# Editing a minibinder against apolipoprotein D

The starting design is a 65-residue minibinder whose two helices lie against apolipoprotein D from Labrus.

Target sequence: MKAMQVISLTLLCVMAASAQMLRFGKCPKPPVQANFDSSRYVGKWYEIMKLPTQFQKGECGTATYSPKSPGVIGVLNRELLKDGSINFIVGSAKVKHPSEPAKLEVSFTDIPSPPGPYWVLSSDYETHSLVYGCSDFGLFRLEFAWILSREPTMSEETLQSMQSILSAAGVNPEKMVATNQDETYCAPMNQ

Starting binder: LDPDDPDQNLRIILALKRLAEDQMQDVIDELDPDDEDDRKLIEFLRRIIYYMERMEDFFIFMYYM

A model of the two together, with the target as the first chain:
Amino acid sequence: MKAMQVISLTLLCVMAASAQMLRFGKCPKPPVQANFDSSRYVGKWYEIMKLPTQFQKGECGTATYSPKSPGVIGVLNRELLKDGSINFIVGSAKVKHPSEPAKLEVSFTDIPSPPGPYWVLSSDYETHSLVYGCSDFGLFRLEFAWILSREPTMSEETLQSMQSILSAAGVNPEKMVATNQDETYCAPMNQ
Amino acid sequence: LDPDDPDQNLRIILALKRLAEDQMQDVIDELDPDDEDDRKLIEFLRRIIYYMERMEDFFIFMYYM
Repeated sequence: MKAMQVISLTLLCVMAASAQMLRFGKCPKPPVQANFDSSRYVGKWYEIMKLPTQFQKGECGTATYSPKSPGVIGVLNRELLKDGSINFIVGSAKVKHPSEPAKLEVSFTDIPSPPGPYWVLSSDYETHSLVYGCSDFGLFRLEFAWILSREPTMSEETLQSMQSILSAAGVNPEKMVATNQDETYCAPMNQ
Repeated sequence: LDPDDPDQNLRIILALKRLAEDQMQDVIDELDPDDEDDRKLIEFLRRIIYYMERMEDFFIFMYYM
């Protein structure tokens, strides 16, 4: 078999294994939260809905943001795994360009990977946040999206509003899946 | 892929990516960069490797988010 035929078969396997997450086309450039103020954004956020990936491991996801140093936000993401243990990761977020305060980059402590995009499309700081990230590679893109709440629940009105913003950005809200935030199921997170 | 085993899913995707990159690098190493047609193929293969590295970067980001 010619070397290029072997390469083509291997690349096809990569594409097939990644197919759930890959999207054709370039990243959209949606509007972001005007006058974003990270000092009001700190504290705890509950994951309500997300674009699913083949790498999702748990439920009861939370993201806690804290002041770390000037221009740097500390990140703590926590989740409850199927085996009942708490998984967490520590990182930081920085504004990429000072003129665009709603477009942050997130990196994780001791993970040898470049920062990933974290764009706040909409947040009132006190109830909800809509987060989006996207990266191009050739003819395809990968996307990340979270609908976050200060409470483990969100009203249907607020949820539909966030999904409308995603839809306007070219993200199909029907692809999003709900995160289990049931008080009884998630009780271990409070330890 | 097994939707109930996210750690294995990441390992499989990254292993396939590494295999593809190794196969492409082996071809690049045998080509003559002074030949115009070989140079074009080298550039094409390196571009694919570049995009696969960007794809891995985002997979790792999603895995930890």

The binder's first helix runs along the target's N-terminal helix and meets a loop around target F55. Its second helix reaches across to strands bearing target F108, L142 and F144. All structures and binding outcomes here are computed, not measured. Each round edits the template, meaning the best design so far.

## Round 1: F to M at position 58

Would this edit leave the binder binding any differently from the template? No, the prediction is essentially unchanged.

In the second helix, methionine keeps phenylalanine's contacts with target P117, C134, S135 and L142 but gives up E143 and F144. Binder F61 gains target V106. A flexible hydrophobic side chain seems an adequate substitute, but the template keeps F58.

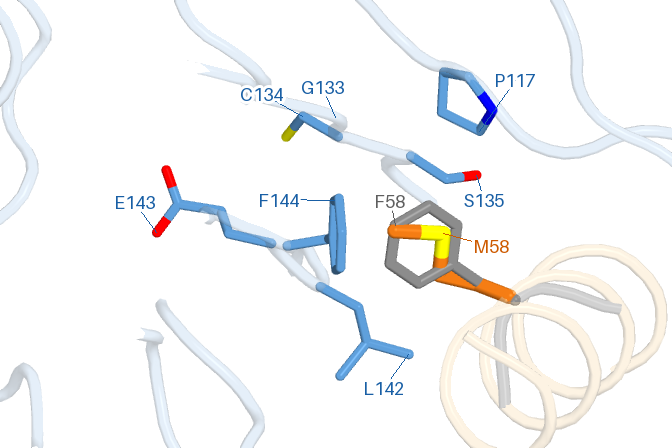
F to M at position 58 near target P117, L142 and F144, with the old side chain gray, the new one orange and target residues blue. Here and below, any dashes link polar atoms that lie close in one sampled model; some don't hold up in repeat predictions, and the text doesn't count them.

## Round 2: L to A at position 10, Y to L at position 51

Can this pair be regarded as beneficial for engaging the target? No, it is predicted to be detrimental.

Binder A10 still reaches target F55 and adds Q54, while binder L51 keeps target F137 but loses G138. Among other shifts, the salt bridge from binder D4 to target K82 disappears. Smaller side chains may fill the interface less well, though neither edit can be blamed alone. Both are dropped.

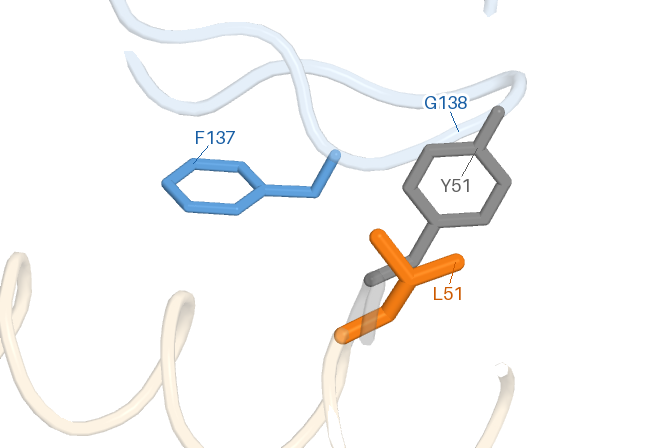
Y to L at position 51, beside target F137 and G138.

## Round 3: Y to P at position 64

Is this edit a help, a hindrance, or neither? A large hindrance to predicted binding.

Binder Y64 rests against target I89, F108 and I111. With proline, the binder cannot be placed reliably, so the new contacts are unknown. Proline removes the aromatic ring and may also distort the end of the second helix. Y64 stays.

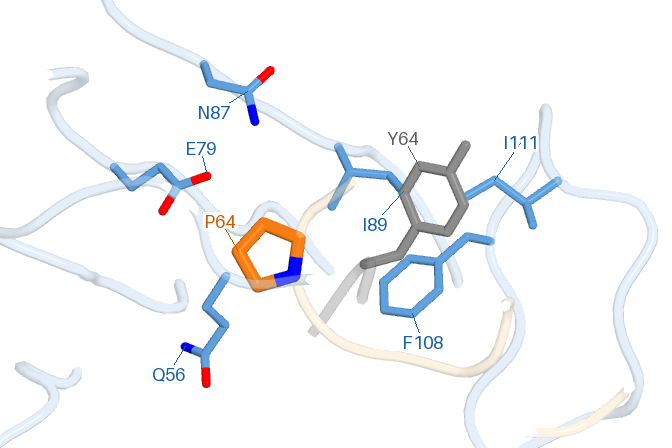
Y to P at position 64, near target I89, F108 and I111.

## Round 4: D to E at position 4

If we swap in glutamate, does the binder hold on any differently? Not really; its modelled hold is about the same.

In the binder's opening loop, D4 forms a salt bridge with target K82, which the longer E4 only grazes. That bridge appears to contribute little. The template is unchanged.

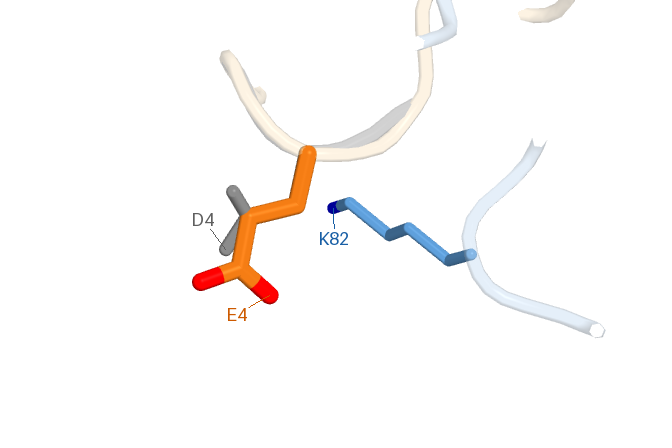
D to E at position 4, with target K82.

## Round 5: V to R at position 27

Does this edit favour or disfavour binding? It favours binding in the prediction.

Both side chains touch target I7 from the first helix, and binder L41 now meets target M4. Arginine's long hydrocarbon stem may preserve the packing while its charged tip stays in water. R27 enters the template.

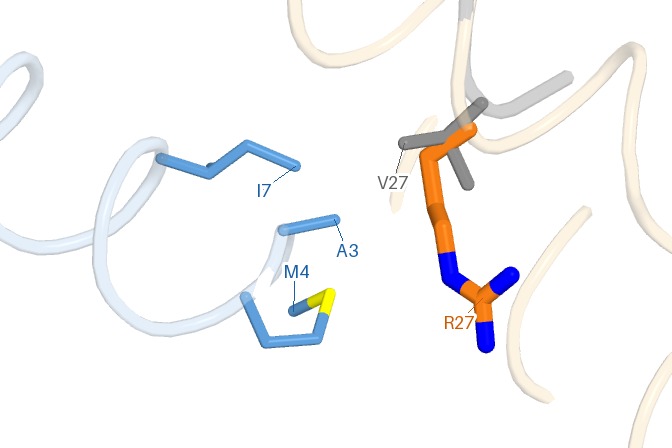
V to R at position 27, alongside target A3, M4 and I7.

## Round 6: A to F at position 20

What is the verdict here: tighter, looser, or the same binding? Looser, as computed.

Binder A20 touches target T10, and phenylalanine extends to I7 and L11 too. However, binder I48 and M52 lose target L11, and binder L41 loses target M4. The bulky ring seems to make its contacts at the second helix's expense. A20 stays.

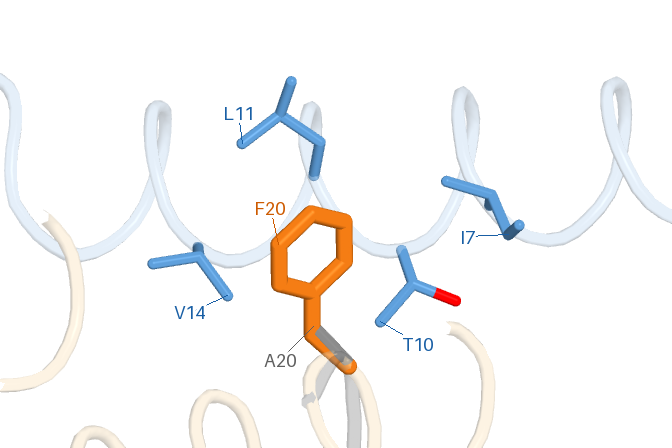
A to F at position 20, with target I7, T10, L11 and V14.

## Round 7: Q to R at position 8

Would arginine here make binding any different from the template's? Yes, it is expected to be weaker.

Neither side chain at this first-helix position keeps a consistent contact with the target. Binder M62 loses target M21, but the contacts offer no clear explanation. The edit is discarded.

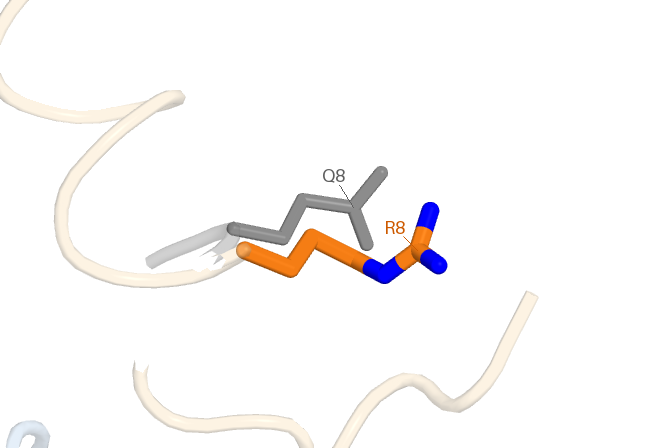
Q to R at position 8, with no target residue near enough to draw.

## Round 8: K to V at position 17

Can this edit be counted as beneficial? Yes, it benefits predicted binding.

Binder K17 only brushes target V14, whereas valine sits against it. A compact nonpolar side chain probably suits this hydrophobic stretch of target helix better than a charged one. Other contacts shift too: binder N9 gains target F55, and binder M52 loses target V14. V17 joins R27 in the template.

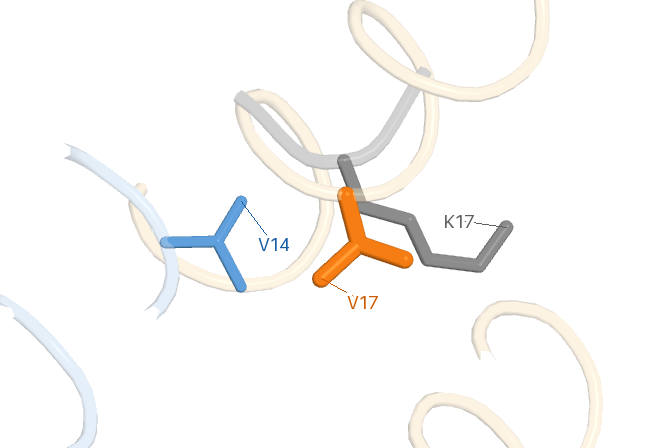
K to V at position 17, beside target V14.

## Round 9: I to D at position 13, Y to R at position 63

Are these edits a help, a hindrance, or neither? A hindrance, by the prediction.

Binder D13 keeps isoleucine's contacts with target A17 and F55 and adds a hydrogen bond to target Q54, but brings charge to a nonpolar patch. Binder R63 loses tyrosine's hydrogen bond to target K57 and puts a positive charge near that lysine's own. Either mismatch could be responsible, and neither edit is kept.

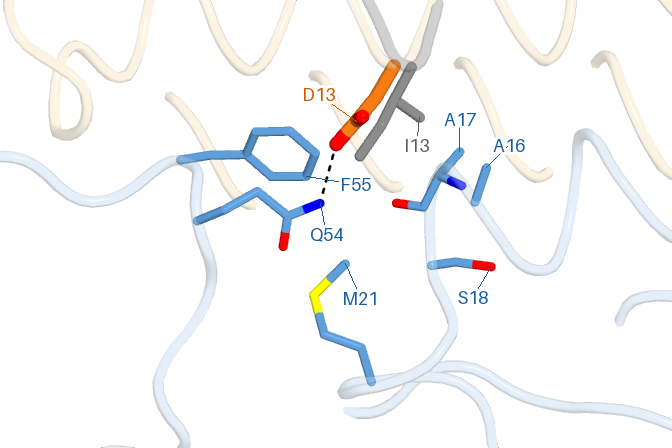
I to D at position 13, near target A17, Q54 and F55.

## Round 10: M to L at position 55

If we swap in leucine, does the binder's hold change? Yes, its predicted hold is far weaker.

In the second helix, leucine retains methionine's contact with target F137 and adds V14. The first helix gains contacts around target V6 and T10, while binder L1 and N9 lose packing against the target's Q54–F55 loop. Branched leucine may shift how the binder sits, though the contacts do not readily explain so large a drop. M55 stays.

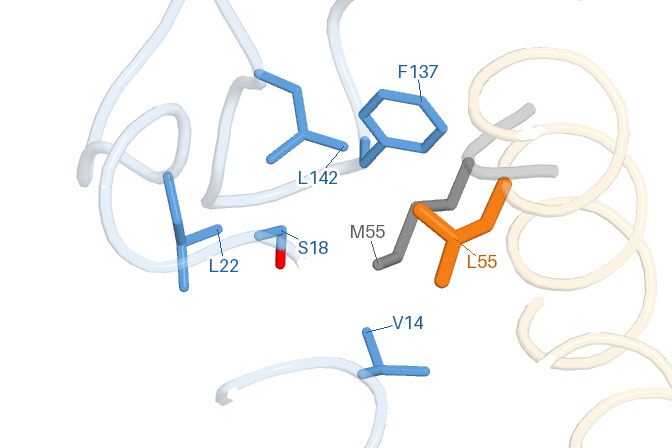
M to L at position 55, among target V14, L22 and F137.

## Round 11: D to L at position 57, Y to M at position 63

Does this pair favour or disfavour binding? It disfavours modelled binding.

Binder L57 touches target P114 as aspartate does. Binder M63 still lies against target F55 and K57 but lacks the hydrogen bond to K57. Both replacements of Y63 lose this bond, suggesting that it matters, although neither is tested alone. The pair is dropped.

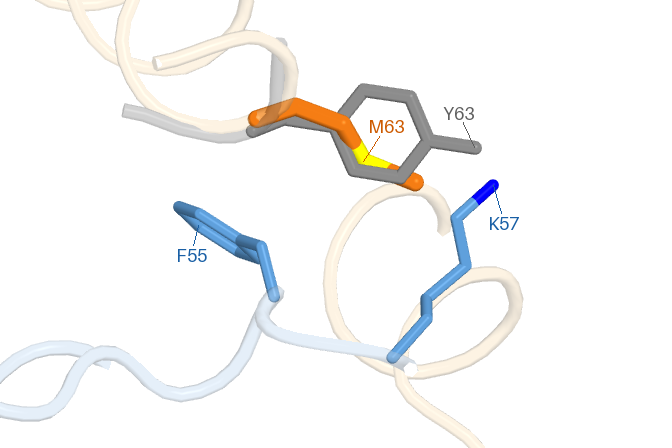
Y to M at position 63, with target F55 and K57.

## Round 12: Y to F at position 64

Is binding tighter, looser, or the same with this edit? About the same, as computed.

Phenylalanine meets target I89, F108 and I111 just as tyrosine does, so the hydroxyl appears dispensable against this hydrophobic patch. The template retains Y64.

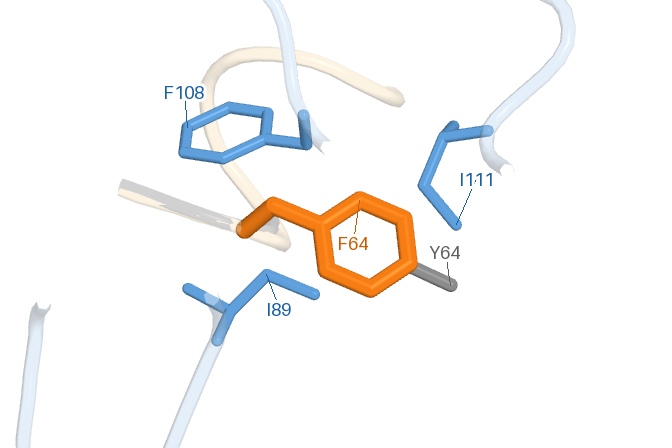
Y to F at position 64, beside target I89, F108 and I111.

## Round 13: Y to L at position 64

Would leucine leave the binder binding any differently? Yes, more weakly in the prediction.

Leucine keeps target F108 and I111 but misses I89, and neighbouring binder Y63 loses its hydrogen bond to target K57. Taken with proline and phenylalanine, this suggests the patch prefers the reach and flat surface of an aromatic ring. Y64 stays.

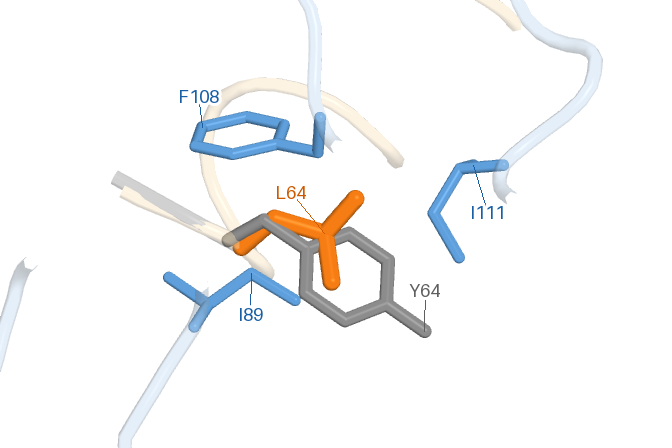
Y to L at position 64, with target I89, F108 and I111.

## Round 14: L to N at position 1, F to Y at position 61

Can these edits be regarded as beneficial? Yes, together they improve predicted binding.

Where binder L1 simply touches target A17 and Q54, asparagine forms hydrogen bonds to Q54 and the A17 backbone. Binder Y61 keeps target G116 and P117, trades F144 for V106 and F108, and forms a hydrogen bond to the P117 backbone. Well-placed polar groups plausibly explain the gain, though the credit cannot be divided. Both edits enter the template.

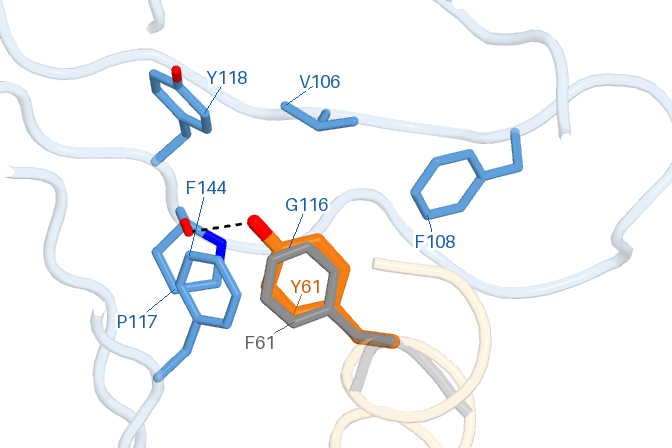
F to Y at position 61, among target V106, F108, P117 and F144.

## Round 15: N to H at position 9, Q to N at position 23

What is the verdict on this pair: a help, a hindrance, or neither? A predicted hindrance.

Binder H9 touches target Q54 and F55 but lacks asparagine's hydrogen bond to the Q54 backbone. Binder N23, shorter than glutamine, loses the hydrogen bond to target T10 and scarcely reaches it. Either loss could loosen the first helix. Neither edit is kept.

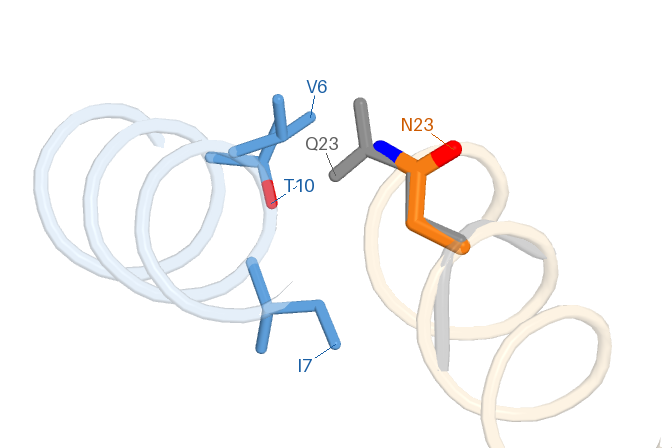
Q to N at position 23, near target V6, I7 and T10.

## The resulting design

The best design is the template from round 14, carrying N1, V17, R27 and Y61. Its predicted binding is far better than the starting design's.

Final binder: NDPDDPDQNLRIILALVRLAEDQMQDRIDELDPDDEDDRKLIEFLRRIIYYMERMEDFFIYMYYM

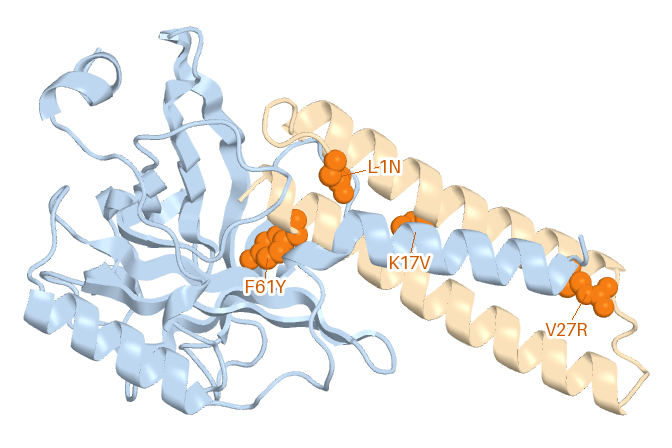
The whole final complex, with the target pale blue, the binder pale orange and side chains that differ from the start as orange spheres.

## What this target wants

Along the target's N-terminal helix, the predictions favour a close fit: nonpolar valine at binder position 17, small alanine at 20 and arginine over valine at 27. On the binder's second helix, they favour flexible methionine at 55 against target F137 and an aromatic ring at 64 against target I89, F108 and I111. Binder position 58 accepts phenylalanine or methionine.

Paired edits give less certain support for hydrophobic packing by binder L10, I13 and Y51, and for hydrogen bonds from binder N1, N9, Q23, Y61 and Y63.

The predictions argue most strongly against leucine at binder position 55 and proline at 64. They also disfavour a bulky ring at 20, arginine at 8, leucine at 64 and, more tentatively, negative charge at 13 or positive charge at 63.